User: What surface does this 79-residue minibinder cover on its target, the antitoxin Phd from Butyrivibrio?

Target: MNIDTKTLVSITDVNHNFSRVTKIVEEHGSALILKNNAPKYLMLDLTTVDDKAVESIMKKASVGKKSSK

Starting binder: MLPVRAVKFRNKQDNEIYFMAFIDFGGKTFILIINAKDISEDEFKRRAKKVAKIFARGGPVRFEFTDMDGNVTVEIVDN

Predicted structure:
Amino acid sequence: MNIDTKTLVSITDVNHNFSRVTKIVEEHGSALILKNNAPKYLMLDLTTVDDKAVESIMKKASVGKKSSK
Amino acid sequence: MLPVRAVKFRNKQDNEIYFMAFIDFGGKTFILIINAKDISEDEFKRRAKKVAKIFARGGPVRFEFTDMDGNVTVEIVDN
Repeated sequence: MNIDTKTLVSITDVNHNFSRVTKIVEEHGSALILKNNAPKYLMLDLTTVDDKAVESIMKKASVGKKSSK
Repeated sequence: MLPVRAVKFRNKQDNEIYFMAFIDFGGKTFILIINAKDISEDEFKRRAKKVAKIFARGGPVRFEFTDMDGNVTVEIVDN
């Protein structure tokens, strides 16, 4: 998953400019949604996400975070 | 039990219908999205439940779906 500034959106954008967010997701496969300047939500295109990608995302979120201190 | 909230809705900006499912995991929320022109409602539910079961690591999932009329259905996905 390639995350860059083109895929960063605010929660306000989701509420007020949903079409922009969905175009980002359709083009890039995902959008990272910021709340209070921190990544809070990850929006994923269901047509392109597969079981391996989900497991990789979960692995990083659930077990690989000790180094983040 | 992993709670999953799913919804079918019309976006006013493009007048298109979407499905979304919200899955909380590891302190973050993962949102699955797809345009309803690209998938049937039944297939969306099947795919969303399958993804949710992966997040639940084989545990039960409480799948709640709200349609465009506001009708709510709840399914416990135990396998």

Expert: It covers a target strand and the helices on either side. The binder's third strand pairs with target Lys40 to Leu46, its first two strands meet target Phe18, and its helix lies against target Asp51 to Met58. All structures and effects described here are computed predictions, judged at the interface, not measurements.

User: What does swapping binder Phe9 to Thr do?

Expert: The variant is expected to be a much weaker binder than the start. Phe9, on the first strand, rests against target Phe18, and with Thr no reliable complex emerges. A small polar side chain probably cannot cover that ring.

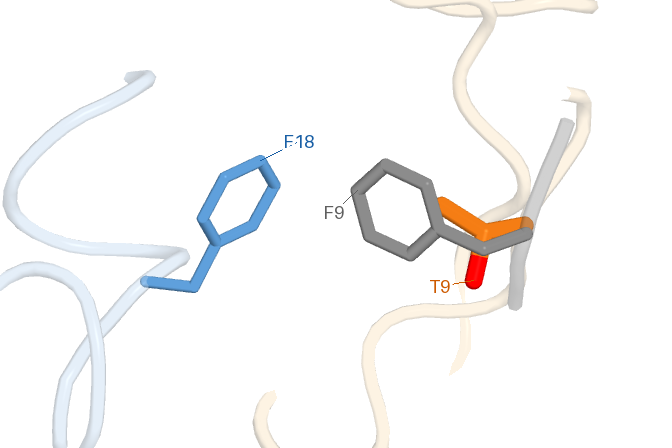
Binder Phe9 to Thr beside target Phe18, with the old side chain gray, the new one orange and the target blue. Here and below, any dashes link polar atoms that lie close in one sampled model; the text follows the consensus of the predictions, so the two can differ.

User: And binder Thr29 to Asp with Arg47 to Trp?

Expert: The modelled interface deteriorates sharply. In the start, Thr29 pairs its backbone with target Lys40 and Leu42, while Arg47, on the helix, touches target Leu46 and hydrogen-bonds to the backbone of Val49. The variant's placement is uncertain, and either swap could be responsible.

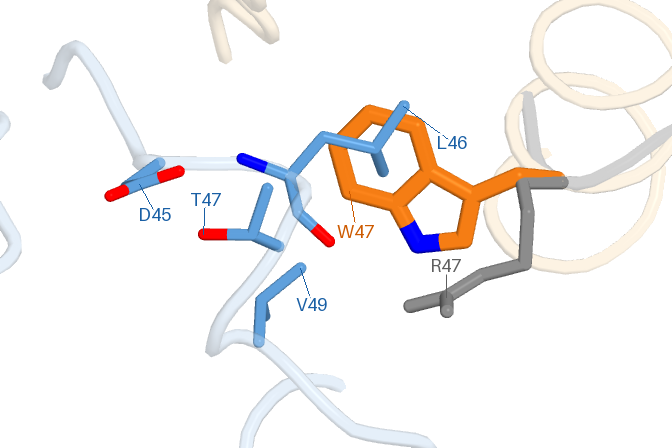
Binder Arg47 to Trp, overlaid on the earlier pose, near target Asp45, Leu46, Thr47 and Val49.

User: What about binder Gln13 to Asp, Phe25 to Tyr, Thr29 to Leu and Phe30 to Trp?

Expert: This scores far below the start, with no dependable binding position. The swaps affect both a loop that hydrogen-bonds to target His16, Phe18 and Ser19 and strands that cover target Tyr41, Leu42 and Met58, so this variant cannot single out a cause.

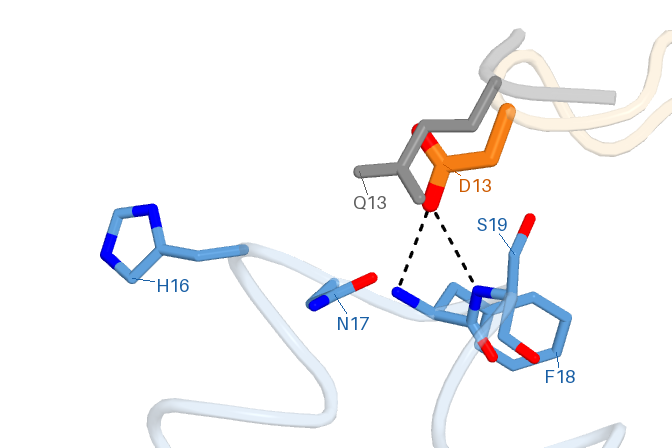
Binder Gln13 to Asp beside target His16 through Ser19.

User: How do binder Ile31 to Val and Phe55 to Trp fare?

Expert: They are predicted to destabilize the complex greatly. Ile31, on the pairing strand, contacts target Tyr41 and Met43, and Phe55, on the helix, contacts target Val54 and Met58. One side chain shrinks and the other grows, but the new arrangement is too uncertain to say which matters.

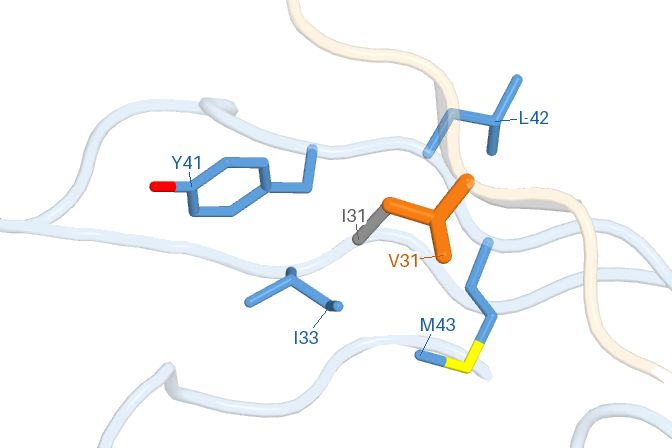
Binder Ile31 to Val among target Ile33, Tyr41, Leu42 and Met43.

User: Suppose the binder takes Phe25 to His, Phe30 to Asp, Val51 to Met and Arg57 to Leu?

Expert: It is predicted to bind far more weakly, without a clear docking position. All four original residues touch the target helix running through Val54, Ile57 and Met58. Burying Asp there is plausibly costly, though that swap is not isolated.

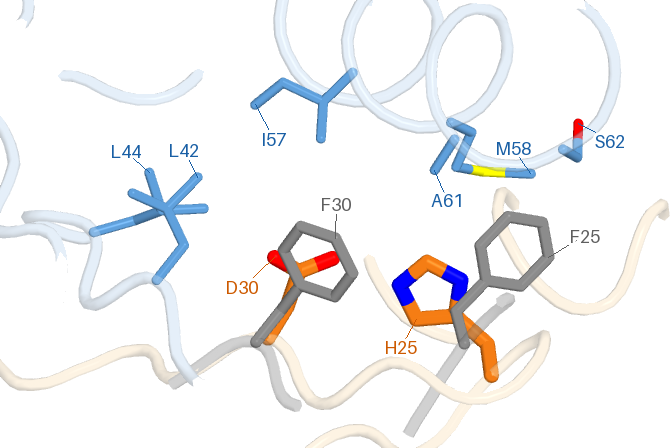
Binder Phe30 to Asp and Phe25 to His, overlaid on the earlier pose, near target Leu42, Ile57 and Met58.

User: And binder Phe30 to Trp alone?

Expert: That scores far below the start. Phe30 reaches from the third strand to target Leu42 and Ile57, bridging strand and helix. Trp yields no trustworthy complex, perhaps because its larger ring does not fit.

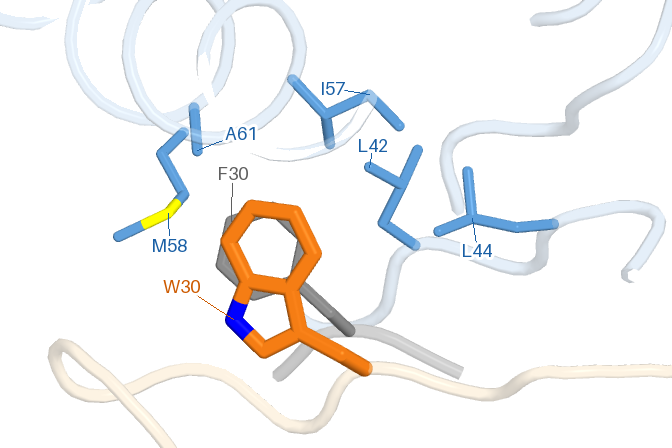
Binder Phe30 to Trp near target Leu42, Leu44 and Ile57.

User: What happens with binder Asn11 to Lys and Phe55 to Val?

Expert: A much weaker binder is expected. Asn11, on the first strand, touches target Phe18 and hydrogen-bonds to Ser19. Lys may forfeit that bond, and Val may fall short of target Met58, but the model is too unsettled to show either.

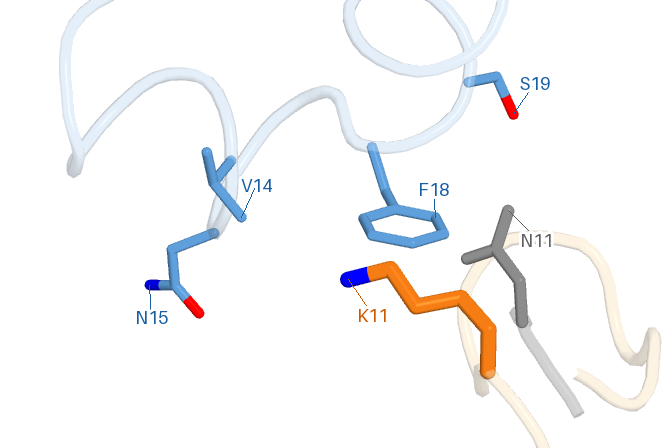
Binder Asn11 to Lys near target Phe18 and Ser19.

User: How about binder Phe30 to Gln?

Expert: The modelled interface deteriorates, and the binder's position becomes uncertain. Polar Gln is probably a poor partner for target Leu42 and Ile57. Together with Trp, it suggests that both size and hydrophobicity matter here.

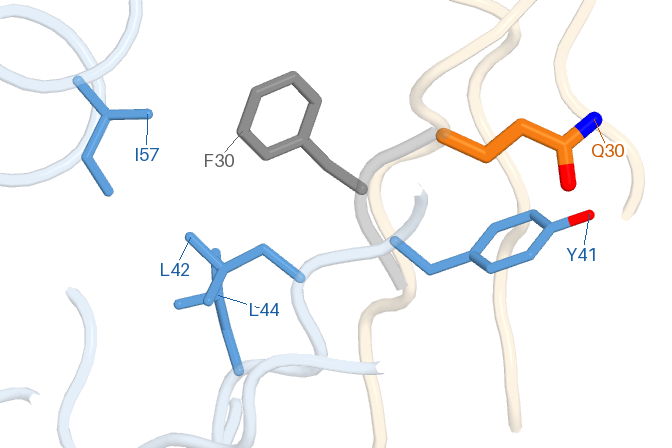
Binder Phe30 to Gln, overlaid on the earlier pose, near target Leu42 and Ile57.

User: What does binder Asn35 to Arg do?

Expert: It is predicted to bind more tightly and becomes the running best. Asn35, on the third strand, has no lasting target contact, whereas Arg forms a salt bridge with target Glu26. Its length and positive charge likely explain the gain. Binder Gln13 also settles against target Phe18.

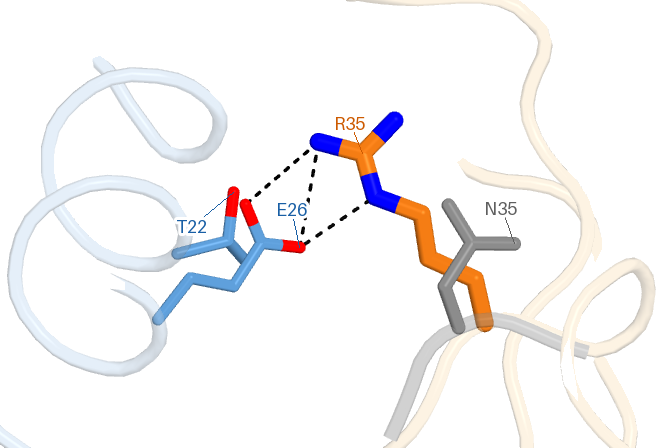
Binder Asn35 to Arg near target Thr22 and Glu26.

User: With Arg35 kept, what about binder Phe25 to Tyr and Thr29 to Trp?

Expert: The pair is predicted to destabilize the complex severely. Phe25, on the second strand, lies against target Met58 and Ala61, and Thr29 against target Tyr41. Added bulk might crowd these spots, but no credible arrangement shows it.

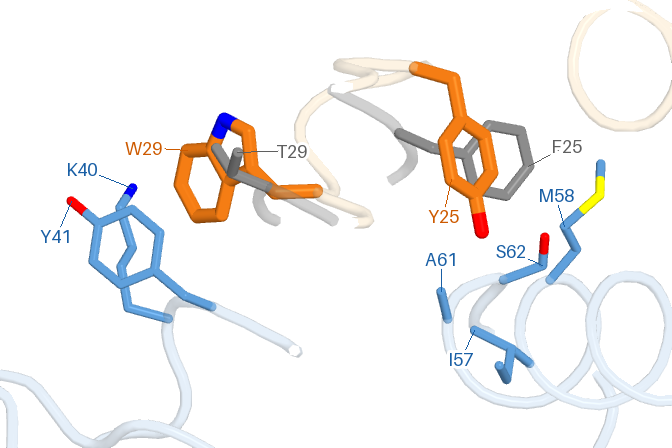
Binder Thr29 to Trp and Phe25 to Tyr, overlaid on the earlier pose, near target Tyr41, Met58 and Ala61.

User: And binder Phe30 to Trp with Ile31 to Val?

Expert: This scores far below the running best and cannot be placed reliably. These neighbours normally cover target Tyr41 to Met43 and Ile57. Trp30 is the likelier cause, given its effect alone.

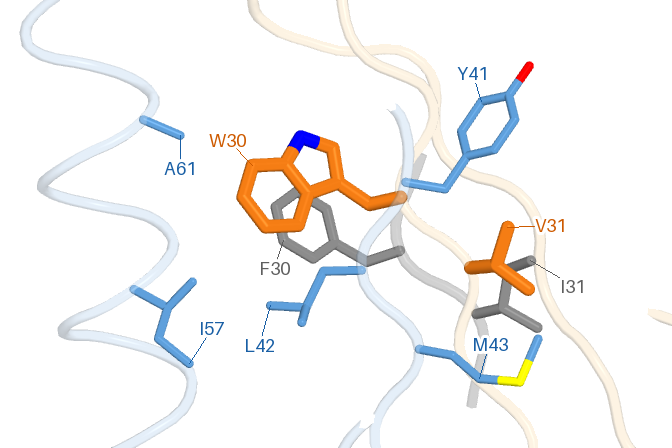
Binder Ile31 to Val and Phe30 to Trp near target Tyr41, Leu42, Met43 and Ile57.

User: What comes of binder Lys28 to Leu and Lys50 to Arg?

Expert: The modelled interface improves, and both swaps join the running best. On the third strand, Leu28 nestles against target Pro39 and Lys40, which Lys only grazes. On the helix, Arg50 turns a now marginal contact with target Asp51 into a salt bridge. Either could drive the gain, which comes although binder Gln13 loses its packing against target Phe18, and binder Phe25 against target Ala61.

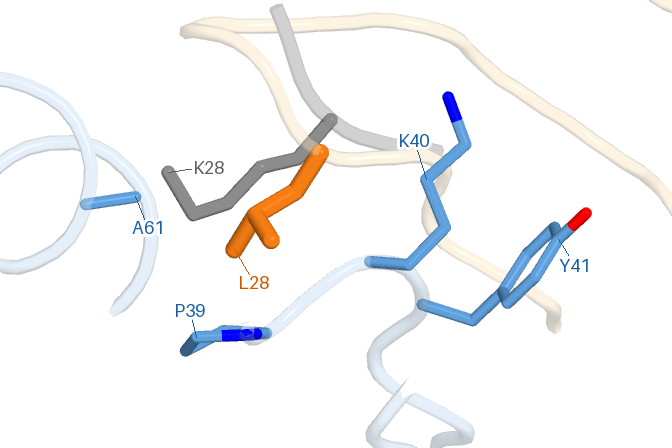
Binder Lys28 to Leu near target Pro39, Lys40 and Tyr41.

User: What about binder Tyr18 to Met and Phe25 to Val?

Expert: Predicted binding is about unchanged, so neither second-strand swap is kept. Met18 retains target Thr22 but loses Phe18, and Val25 loses target Met58. New contacts from binder Gln13 to target Phe18 and binder Leu28 to target Tyr41 may compensate.

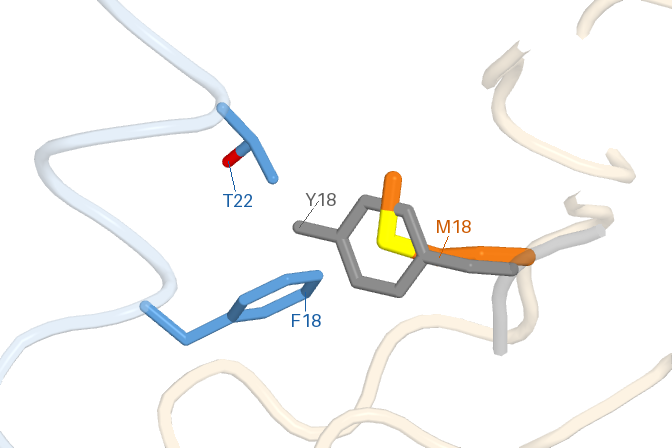
Binder Tyr18 to Met beside target Phe18 and Thr22.

User: And binder Ile31 to Trp?

Expert: It scores about level with the running best and is not carried forward. Trp preserves the strand pairing and contacts with target Tyr41 and Met43, and also reaches target Val14 and Ile33. There seems to be room, though the contacts do not explain why filling it brings no gain.

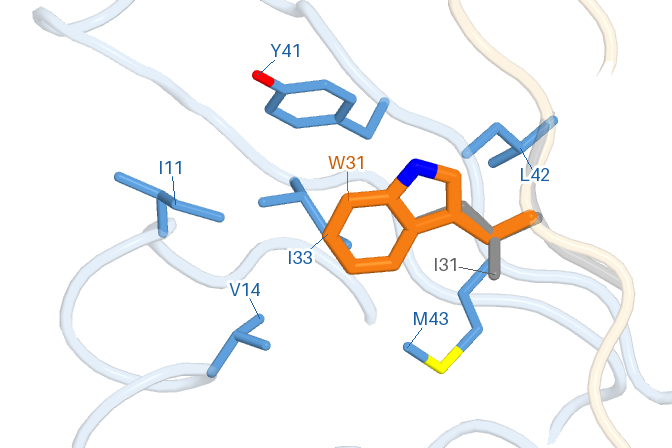
Binder Ile31 to Trp among target Val14, Ile33, Tyr41 and Met43.

User: How do binder Phe30 to Asn, Arg35 to Ala, Arg47 to Phe and Ile54 to Leu fare?

Expert: The variant is predicted to bind far more weakly, with no settled position. Ala cannot form the salt bridge to target Glu26, and Asn removes the ring covering target Leu42 and Ile57. The helix swaps, facing target Leu46 and Val54, may contribute too.

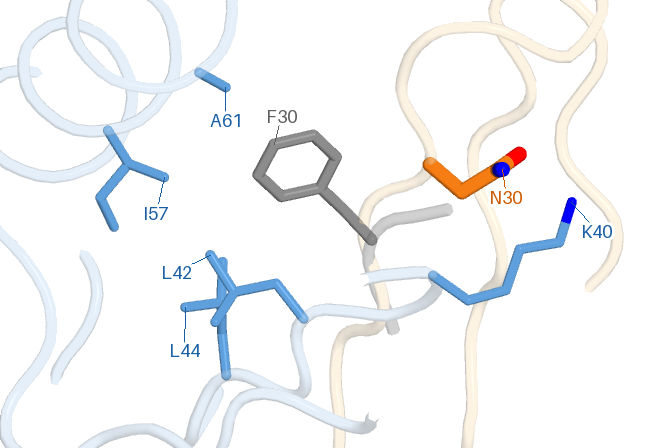
Binder Phe30 to Asn, overlaid on the earlier pose, near target Leu42, Ile57 and Ala61.

User: What about binder Asn11 to Asp with Gln13 to Lys?

Expert: The modelled interface holds roughly steady, and the running best stays. Asp11 still touches target Phe18 but loses the bond to Ser19. Lys13 keeps the hydrogen bond to the backbone of target His16, dropping those to Phe18 and Ser19. Binder Asp14 now meets target Ser19, perhaps offsetting the losses.

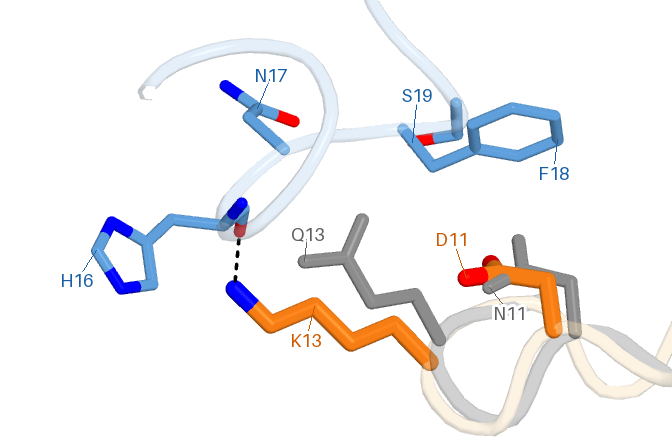
Binder Gln13 to Lys and Asn11 to Asp beside target His16 through Ser19.

User: And binder Gln13 to Asp, Ile31 to Val, Ile34 to Ala and Asp38 to Lys?

Expert: This is expected to be a stronger binder and becomes the running best. In a loop, Lys38 forms a salt bridge with target Glu26, where Asp has no stable contact. Asp13 keeps hydrogen bonds to the backbone of target Phe18 and Ser19, and Val31 keeps the strand contacts. Ala34 largely lets go of target Leu46 and Thr47, while binder Ile39 picks up Thr47. The charge reversal at 38 is a plausible cause, but it is not isolated.

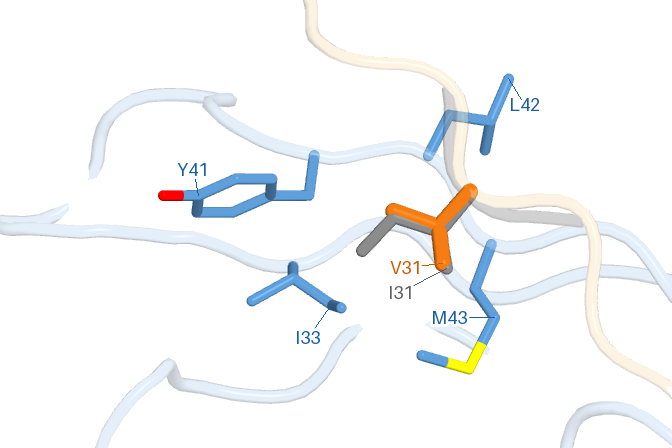
Binder Ile31 to Val beside target Ile33, Tyr41, Leu42 and Met43.

User: What do binder Leu28 to Lys and Thr29 to Val do?

Expert: They are predicted to destabilize the complex and are not kept. Val29 makes the same contacts as Thr, while Lys28 touches target Pro39 but loses Lys40. Repulsion between the lysines may contribute, though Val29 cannot be excluded.

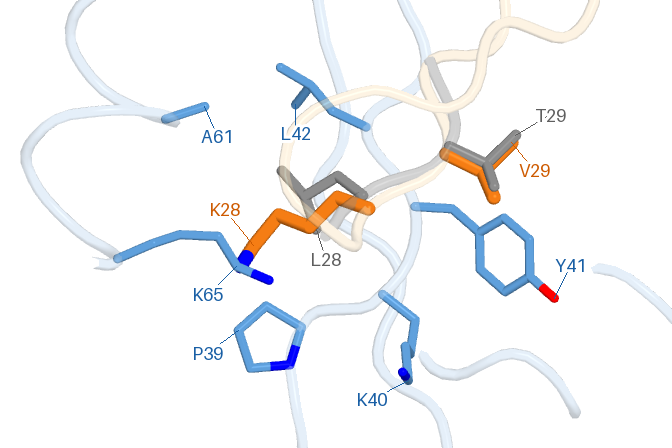
Binder Thr29 to Val and Leu28 to Lys near target Pro39, Lys40 and Tyr41.

User: Which design ranks highest overall?

Expert: The one carrying Gln13 to Asp, Lys28 to Leu, Ile31 to Val, Ile34 to Ala, Asn35 to Arg, Asp38 to Lys and Lys50 to Arg. It scores far above the start, with a confidently modelled interface.

Final binder: MLPVRAVKFRNKDDNEIYFMAFIDFGGLTFVLIARAKKISEDEFKRRAKRVAKIFARGGPVRFEFTDMDGNVTVEIVDN

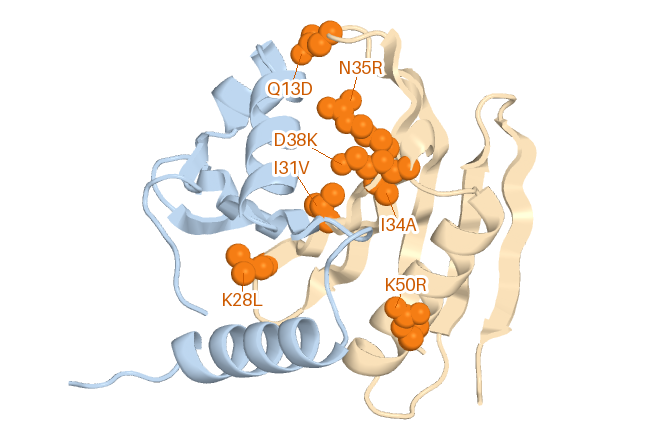
The final complex, with the target pale blue, the binder pale orange and side chains that differ from the start as orange spheres.

User: So what does this target want from a binder?

Expert: The predictions favor a strand pairing through binder positions 29, 31 and 33, surrounded by hydrophobic side chains. Single swaps point to binder Phe9 against target Phe18, and binder Phe30 against target Leu42 and Ile57. Binder position 31 accepts Ile, Trp or, in the final combination, Val.

Around that core, they favor positive binder residues: Arg35 and possibly Lys38 facing target Glu26, and Arg50 facing target Asp51. Arg50 is supported only together with binder Leu28, which covers target Pro39 and Lys40.

They disfavor Thr at binder position 9 and bulkier or polar replacements for Phe30. Every variant replacing binder Thr29 also scores lower, though always alongside other swaps.